Interviewer: The target is a flavodoxin-like domain-containing protein from Lactobacillaceae, possibly just one domain of it: MPQTKTAVVYFSVSGRTQTAAEAVGRYLQLTPVRLKAKDPYPTTGFQQLVARTDAENEQRELPDFDPVDVSQVETLYLGFPTWYHQPPRLIQNFLTTTQLAGKTVVPFVTSASSRVTESLPYLKEWAEAGNFKIQDSFTANTPDEIATGLKDDFPL

The starting design is a 93-residue minibinder: MKFPKTDKAFMKLAKKEKNYLPGEEKKIAEKVLKLLDKGEYSKKEYKELVSSSKELIKRLADPEFRKKYSEKKDAIDAVLSMAFISLDLLTAS

Folding the sequences together gives this model.
């Protein structure tokens, strides 16, 4: 009899996605784990962040991250911002190099106004290649959206 | 699938394409682009950047506006993309 184990992992630069992940963690009674880039993102100046993310979009190698142990996880809530209408390259690297086969991933995304649907085609492509499932992703820009997304994901 | 597009291209494109917008929207786009070029912001400038970017999105995404100016679709889309990408990076990360 397998036992479902749930974790919340998130990537954040400005703190907006961190705030969303903390709300998800409170709802699930879990402490979120921050996905850290090995080379930290600049937290000051729009131009510095643009220069870094522009370089990431042009280069072949994806940005590296500090390992997160998901070996015991069956369901992973994964939070990240929407960059350039898609997931950040760091999230691409995490999803394509972490051993996720057989697991379920529930993405929650932050944005100024856009919806998770912009990221879904990429997430589904990576899930197919890695043999994991994307389940009931949601946009996490407001407390109401988070609550609604989590109620849709919870079994009754 | 991967989209390795340089994000500085969206700024360069918007700087060119805003010149084809109607006068009011062009002025808002010019203000947004000027503020983005500063790199660092006072509280007042940050608030102005965010509010002006949201106003620009509201105007350029409006279906009636897009219908009226359908021949300017490429300019509208370029400037709209700049506003969305900038707000996402600046405020929602």
């Amino acid at each position: 009899m397998p036992q479902t184990k749930t974790a919340v992992v998130y990537f954040s630069v400005s703190g907006r996605t961190q705030t969303a992940a903390e709300a998800v963690g409170r709802y699930l009674q879990l402490t979120p784990v921050r996905l850290k880039a090995k080379d930290p993102y600049p937290t000051t100046g729009f131009q510095q962040l643009v220069a870094r993310t522009d370089a990431e979009n042009e280069q072949r190698e994806l940005p590296d991250f500090d390992p997160v142990d998901v070996s015991q996880v069956e369901t992973l809530y994964l939070g990240f911002p929407t960059w350039y209408h898609q997931p950040p390259r760091l999230i691409q690297n995490f999803l394509t190099t972490t051993q996720l086969a057989g697991k379920t991933v529930v993405p929650f995304v932050t944005s100024a106004s856009s919806r998770v649907t912009e990221s879904l085609p990429y997430l589904k492509e990576w899930a197919e290649a890695g043999n994991f499932k994307i389940q009931d992703s949601f946009t996490a820009n407001t407390p109401d959206e988070i609550a609604t997304g989590l109620k849709d994901d919870f079994p009754l | 699938m991967k989209f390795p597009k340089t994000d500085k291209a969206f700024m360069k494109l918007a700087k060119k394409e805003k010149n084809y917008l109607p006068g009011e929207e062009k002025k808002i786009a010019e203000k947004v682009l000027k503020l983005l070029d500063k790199g660092e912001y006072s509280k007042k400038e940050y608030k102005e950047l965010v509010s002006s970017s949201k106003e620009l999105i509201k105007r350029l995404a409006d279906p009636e506006f897009r219908k009226k100016y359908s021949e300017k679709k490429d300019a509208i889309d370029a400037v709209l993309s700049m506003a969305f990408i900038s707000l996402d990076l600046l405020t929602a990360s």

Where do they meet?

Designer: Binder helix 5 and its tail lie against a hydrophobic patch around target Phe46, Trp83 and Tyr84, and reach polar target loops around Ser12 and Ser111. All structures and outcomes here are computed, not measured.

Interviewer: What do the binder mutations p.Asp7Leu and p.Phe84Lys do together?

Designer: Asp7, in helix 1, has no consistent contact, and Phe84, in helix 5, grazes target His85 and Ser113. The mutant is expected to be a much stronger binder and becomes the working design. The pose shifts: Leu7 rests on target Val50, its backbone hydrogen-bonding to Asp54, while Lys84 meets target His85 and forms a salt bridge with Glu118. Hydrophobic burial and charge pairing may both help, but their shares cannot be separated.

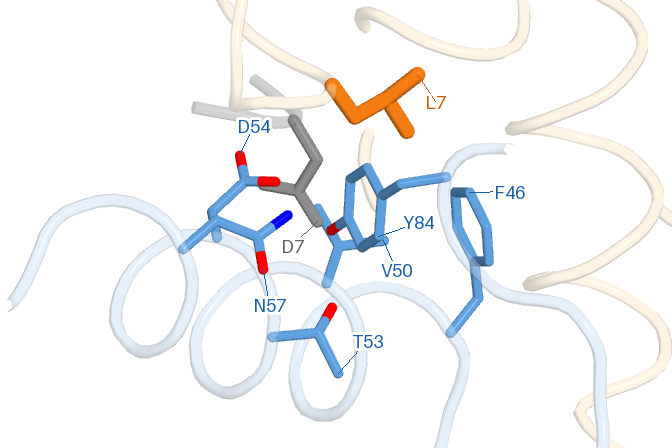
Binder p.Asp7Leu near target Val50 and Asp54, with the old side chain gray, the new one orange and target residues blue. The close-ups each come from a single predicted structure, whose polar contacts are dashed; the text follows the consensus of the predictions, so the two can differ.

Interviewer: What about p.Leu7Lys with p.Asp88Pro?

Designer: Leu7 covers target Val50, and Asp88 hydrogen-bonds to target Ser114 and the Ala112 backbone. This pair scores far below the working design. No reliable pose emerges, so I can only suspect the charge beside a hydrophobic surface, the proline within helix 5, or both.

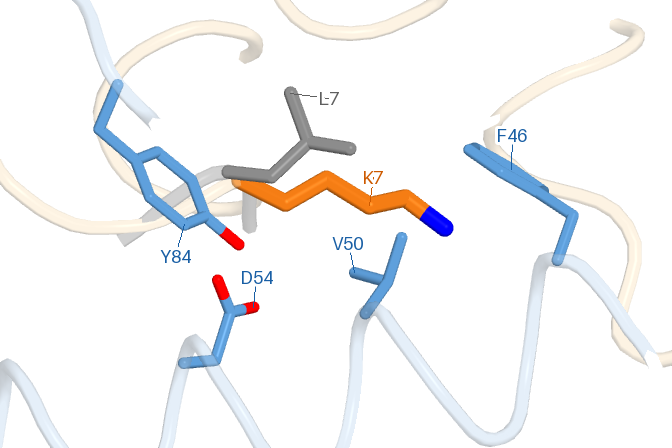
Binder p.Leu7Lys with target Phe46, Val50 and Asp54.

Interviewer: And p.Leu7Pro alone?

Designer: It replaces the leucine touching target Val50 and Asp54, and is expected to reduce affinity sharply. Pro7 lies against target Asp54 and Tyr84, without the Val50 contact or backbone hydrogen bond, and binder Lys84 loses its salt bridge. Proline's missing amide hydrogen probably contributes.

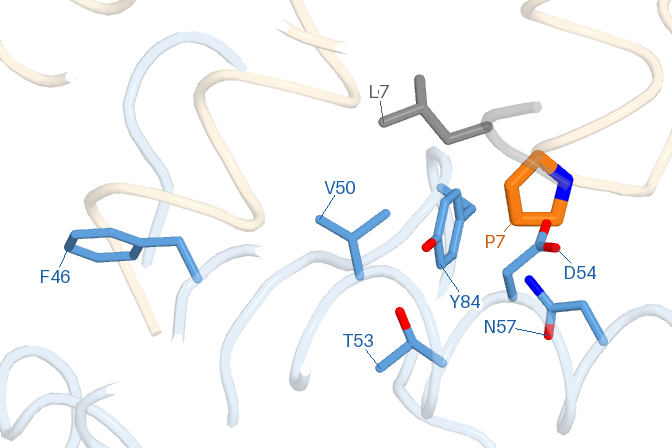
Binder p.Leu7Pro with target Val50, Asp54 and Tyr84.

Interviewer: How do p.Leu89Tyr and p.Leu90Tyr fare?

Designer: Both helix 5 leucines touch target Phe46, and Leu89 also meets target Leu49, Trp83 and Tyr84. The mutant comes out far behind in the prediction. Tyr89 adds hydrogen bonds to target Thr53 and Tyr84, and Tyr90 stays on Phe46, but binder Ser93 loses hydrogen bonds. The larger rings may displace the tail.

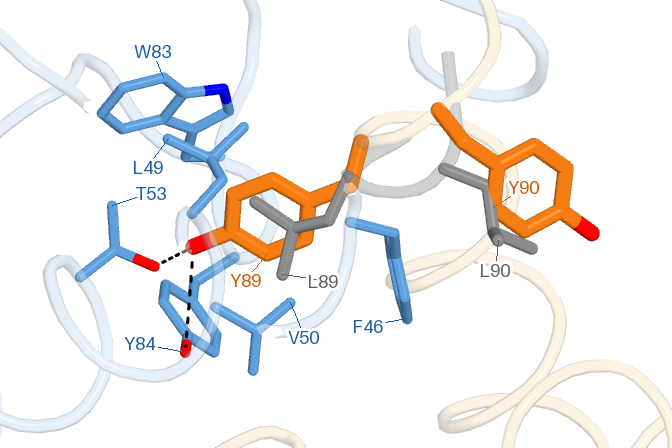
Binder p.Leu89Tyr and p.Leu90Tyr with target Phe46, Thr53 and Tyr84.

Interviewer: What happens at the C-terminus with p.Ser93Asn?

Designer: Ser93 touches target Pro81, and its backbone bonds to target Ser12, Ser14, Arg16 and Thr17. The mutation is expected to enhance affinity and joins the working design. Asn93 makes backbone hydrogen bonds with target Ser12, Val13 and Ser14, nestles against Val13 and Trp83, and hydrogen-bonds to Trp83. A small neutral amide seems to suit this partly polar pocket.

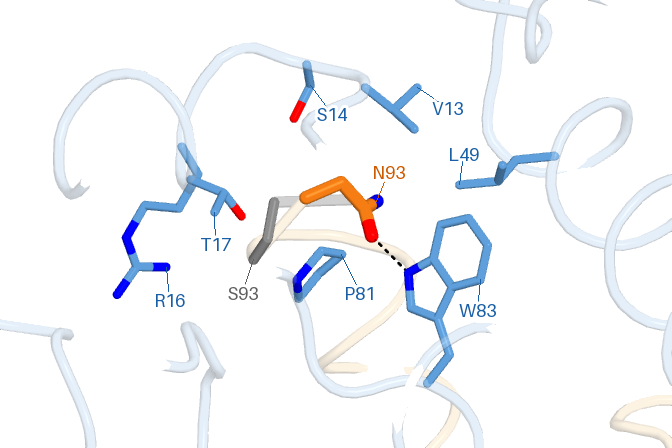
Binder p.Ser93Asn with target Val13, Ser14 and Trp83.

Interviewer: And p.Asn93Tyr?

Designer: Asn93 links the target's Ser12 loop to Trp83. With tyrosine, the design is expected to be a weaker binder. Tyr93 only brushes target Ser14, and binder Ala92 loses its bond to target Thr110, suggesting that the ring does not fit.

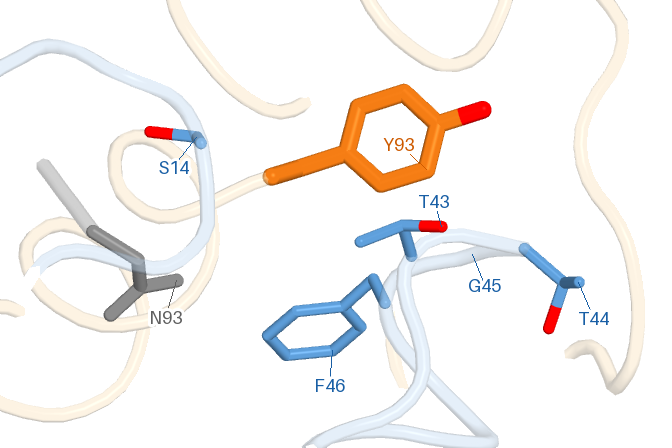
Binder p.Asn93Tyr with target Ser14 and Phe46, the old binder overlaid on the new pose.

Interviewer: What about p.Lys84His with p.Asn93Lys?

Designer: In the working design, Lys84 now just leans on target His85, while Asn93 holds the loop and Trp83. The pair scores below it. His84 keeps that contact and hydrogen-bonds to target Ser113, but Lys93 reaches only target Ser14. The looser tail is a plausible cause, though neither mutation is isolated.

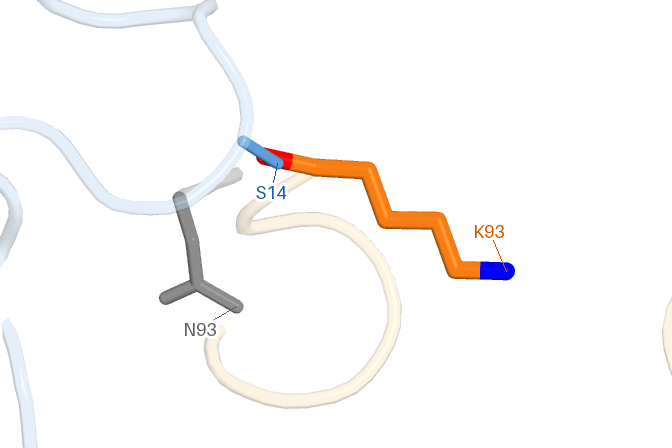
Binder p.Asn93Lys with target Ser14, the old binder overlaid on the new pose.

Interviewer: What does p.Lys5Phe do?

Designer: Lys5, in the loop before helix 1, bonds through its backbone to target Asn57. The prediction is about level, so lysine stays. Phe5 keeps that bond and meets target Tyr84 and Gln86, while binder Leu7 loses a contact with target Phe46. These changes may cancel.

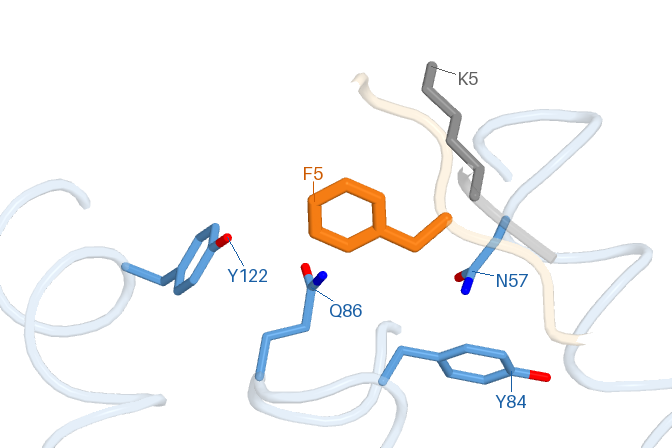
Binder p.Lys5Phe with target Asn57, Tyr84 and Gln86.

Interviewer: And p.Leu90Tyr by itself?

Designer: Leu90 sits against target Phe46. The mutant comes out behind in the prediction. Tyr90 touches the same ring, so the contacts do not explain the drop.

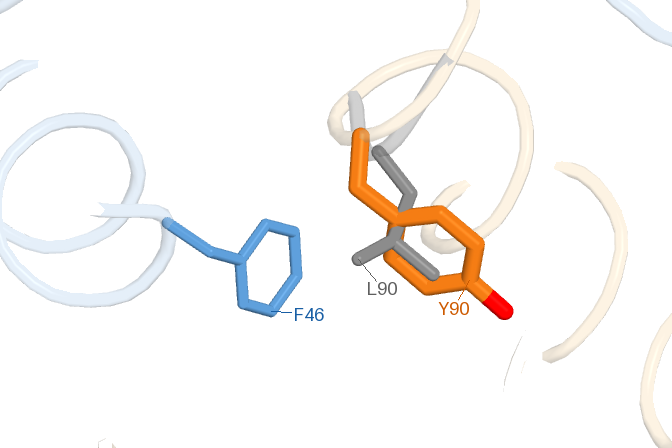
Binder p.Leu90Tyr with target Phe46.

Interviewer: How does p.Leu7Met compare?

Designer: Leu7 touches target Phe46 and Val50 and bonds to Asp54. Expected affinity is essentially unchanged, and leucine remains. Met7 keeps target Val50 and the backbone bond, trading Phe46 for Tyr84. Either flexible hydrophobic side chain apparently serves.

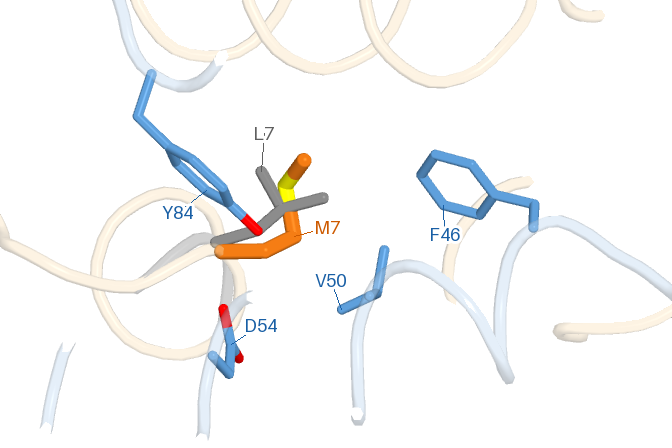
Binder p.Leu7Met with target Phe46, Val50 and Tyr84.

Interviewer: What about p.Ala92Asp in the tail?

Designer: Ala92 touches target Ser111, and its backbone bonds to Thr110. The mutant scores about even with the working design and is not kept. Asp92 forms a salt bridge with target Arg16 and hydrogen bonds with Trp83, Thr110 and Ser111, but binder Asn93 loses its bonds to target Ser12 and Trp83. The neighbors may compete for the same pocket.

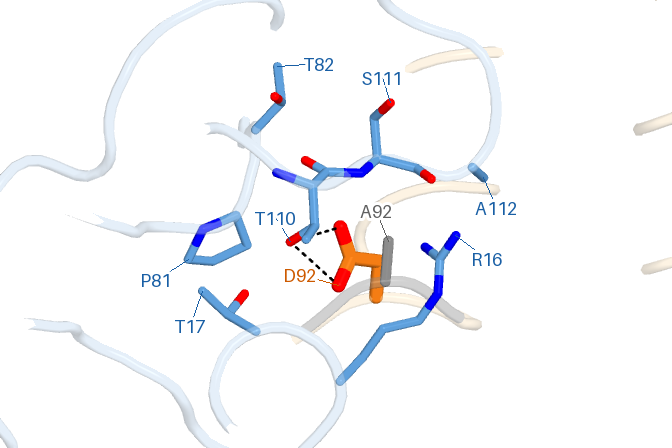
Binder p.Ala92Asp with target Arg16, Thr110 and Ser111.

Interviewer: And p.Phe10Arg?

Designer: Phe10, in helix 1, has no lasting target contact in the working design. This mutant is expected to be a stronger binder, and the mutation is carried forward. Arg10 merely skims target His85, which explains little. Perhaps a polar residue better suits a position with so little packing against the target.

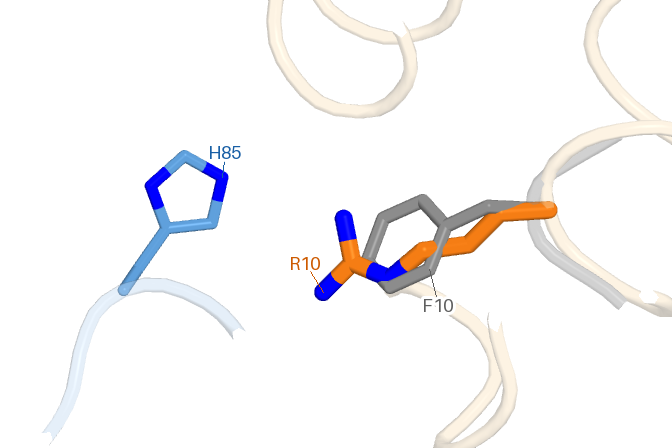
Binder p.Phe10Arg with target His85.

Interviewer: What comes of p.Ile85Met with p.Leu90Tyr?

Designer: Binder Ile85 lies on target Tyr84 and His85, and Leu90 on target Phe46. Together the mutations are expected to reduce affinity greatly. Both new residues keep those partners, leaving the cause unclear. Tyr90 is unfavorable alone in an earlier working design, so Met85 cannot simply take the blame.

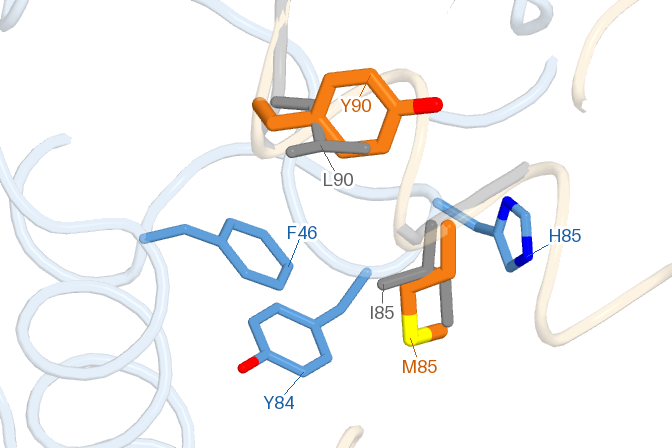
Binder p.Ile85Met and p.Leu90Tyr with target Phe46, Tyr84 and His85.

Interviewer: And p.Leu90Tyr with p.Ala92Leu?

Designer: Leu90 meets target Phe46, and Ala92 meets target Thr110 and Ser111. The combination scores far below the working design. Tyr90 keeps its partner, but Leu92 swaps its contacts for a backbone bond to target Ser14, and binder Thr91 loses its bond to target Arg16. Leucine's bulk may reroute the tail, adding to the tyrosine's cost.

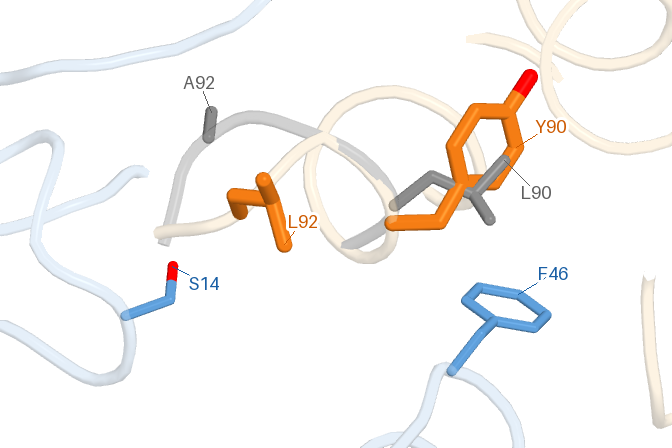
Binder p.Ala92Leu and p.Leu90Tyr with target Ser14 and Phe46, the old binder overlaid on the new pose.

Interviewer: How about p.Ser81Tyr with p.Lys84Arg?

Designer: Both helix 5 residues contact target His85, Ser81 through hydrogen bonds. In the prediction, this mutant comes out behind. Arg84 gains a salt bridge with target Glu118 and a bond to the Ser113 backbone, while Tyr81 touches target His85 without hydrogen bonding. Losing the serine's bonds might outweigh those gains, but the effects are entangled.

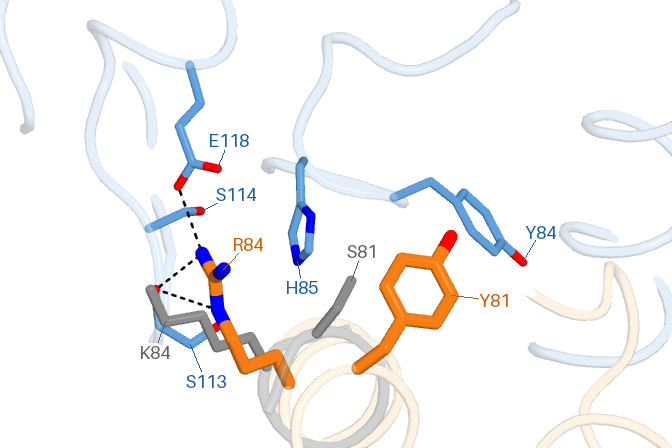
Binder p.Lys84Arg and p.Ser81Tyr with target His85, Ser113 and Glu118.

Interviewer: What does p.Asp88Met do?

Designer: Asp88 touches target Ser111 and hydrogen-bonds to Ser114 and the Ala112 backbone. A much weaker binder is expected. Met88 lies against target Tyr84 and His85 instead, and binder Ser81 loses its bonds to that histidine. The target loop probably needs the strong hydrogen-bond acceptors that a carboxylate supplies.

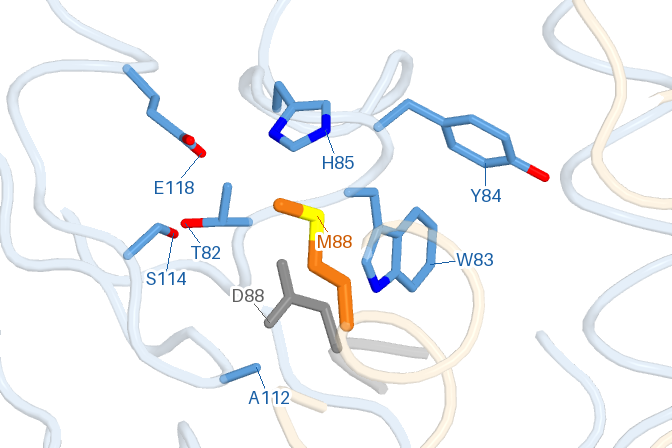
Binder p.Asp88Met with target Tyr84, His85, Ala112 and Ser114.

Interviewer: And p.Ile57Leu with p.Asn93Asp?

Designer: Ile57, in helix 3, grazes target Ser113, and Asn93 bridges the target's Ser12 loop and Trp83. The mutant scores below the working design. Leu57 remains peripheral, while Asp93 hydrogen-bonds all along target Ser12 to Thr17, and binder Ala92 loses its bond to target Thr110. Burying extra charge may cost more than those bonds repay, though Leu57 could contribute.

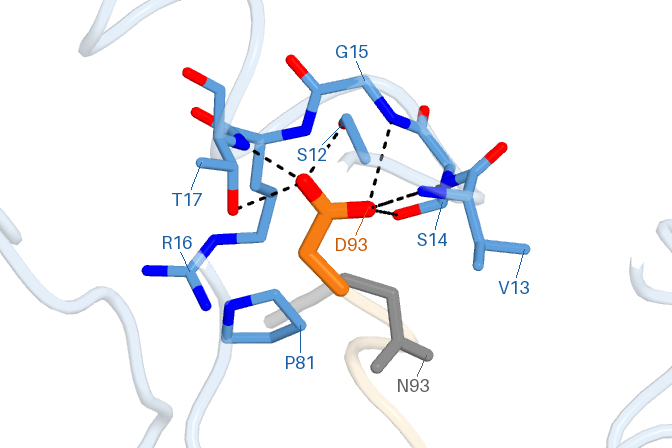
Binder p.Asn93Asp with target Ser12, Ser14, Arg16 and Thr17.

Interviewer: Which design ranks highest overall?

Designer: The one carrying p.Asp7Leu, p.Phe10Arg, p.Phe84Lys and p.Ser93Asn. Its interface is confidently modelled, and it is expected to be a much stronger binder than the start. Its sequence is: MKFPKTLKARMKLAKKEKNYLPGEEKKIAEKVLKLLDKGEYSKKEYKELVSSSKELIKRLADPEFRKKYSEKKDAIDAVLSMAKISLDLLTAN

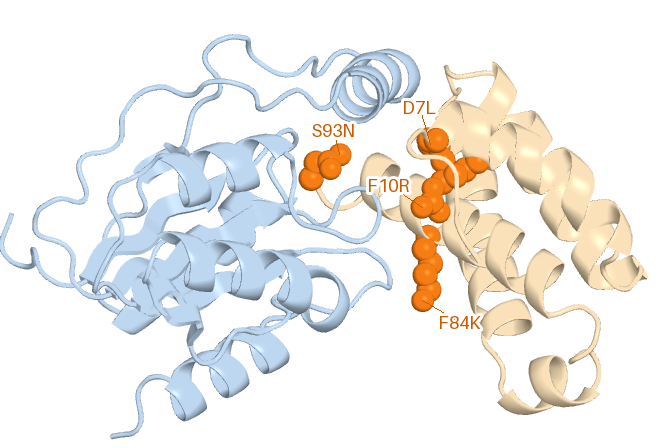
The final complex, with the target pale blue, the binder pale orange and side chains that differ from the start as orange spheres.

Interviewer: What does this target want from a binder?

Designer: The predictions favor aliphatic side chains on the hydrophobic patch: binder leucine or methionine at position 7 on target Val50, and binder Ile85, Leu89 and Leu90 across target Phe46, Trp83 and Tyr84. Binder Leu36 and Tyr41 also cover that phenylalanine, though neither is varied.

For the polar loops, they favor compact residues: binder Asp88 at target Ala112 and Ser114, binder Asn93 between target Ser12 and Trp83, and alanine or aspartate at binder position 92. Near target His85, they favor binder Arg10, with Ser81 and Lys84 supported only by paired mutations.

They disfavor proline at binder position 7, methionine at 88, and tyrosine at 90 or 93. Extra hydrogen bonds or salt bridges do not reliably raise predicted affinity, particularly when existing ones are lost in exchange.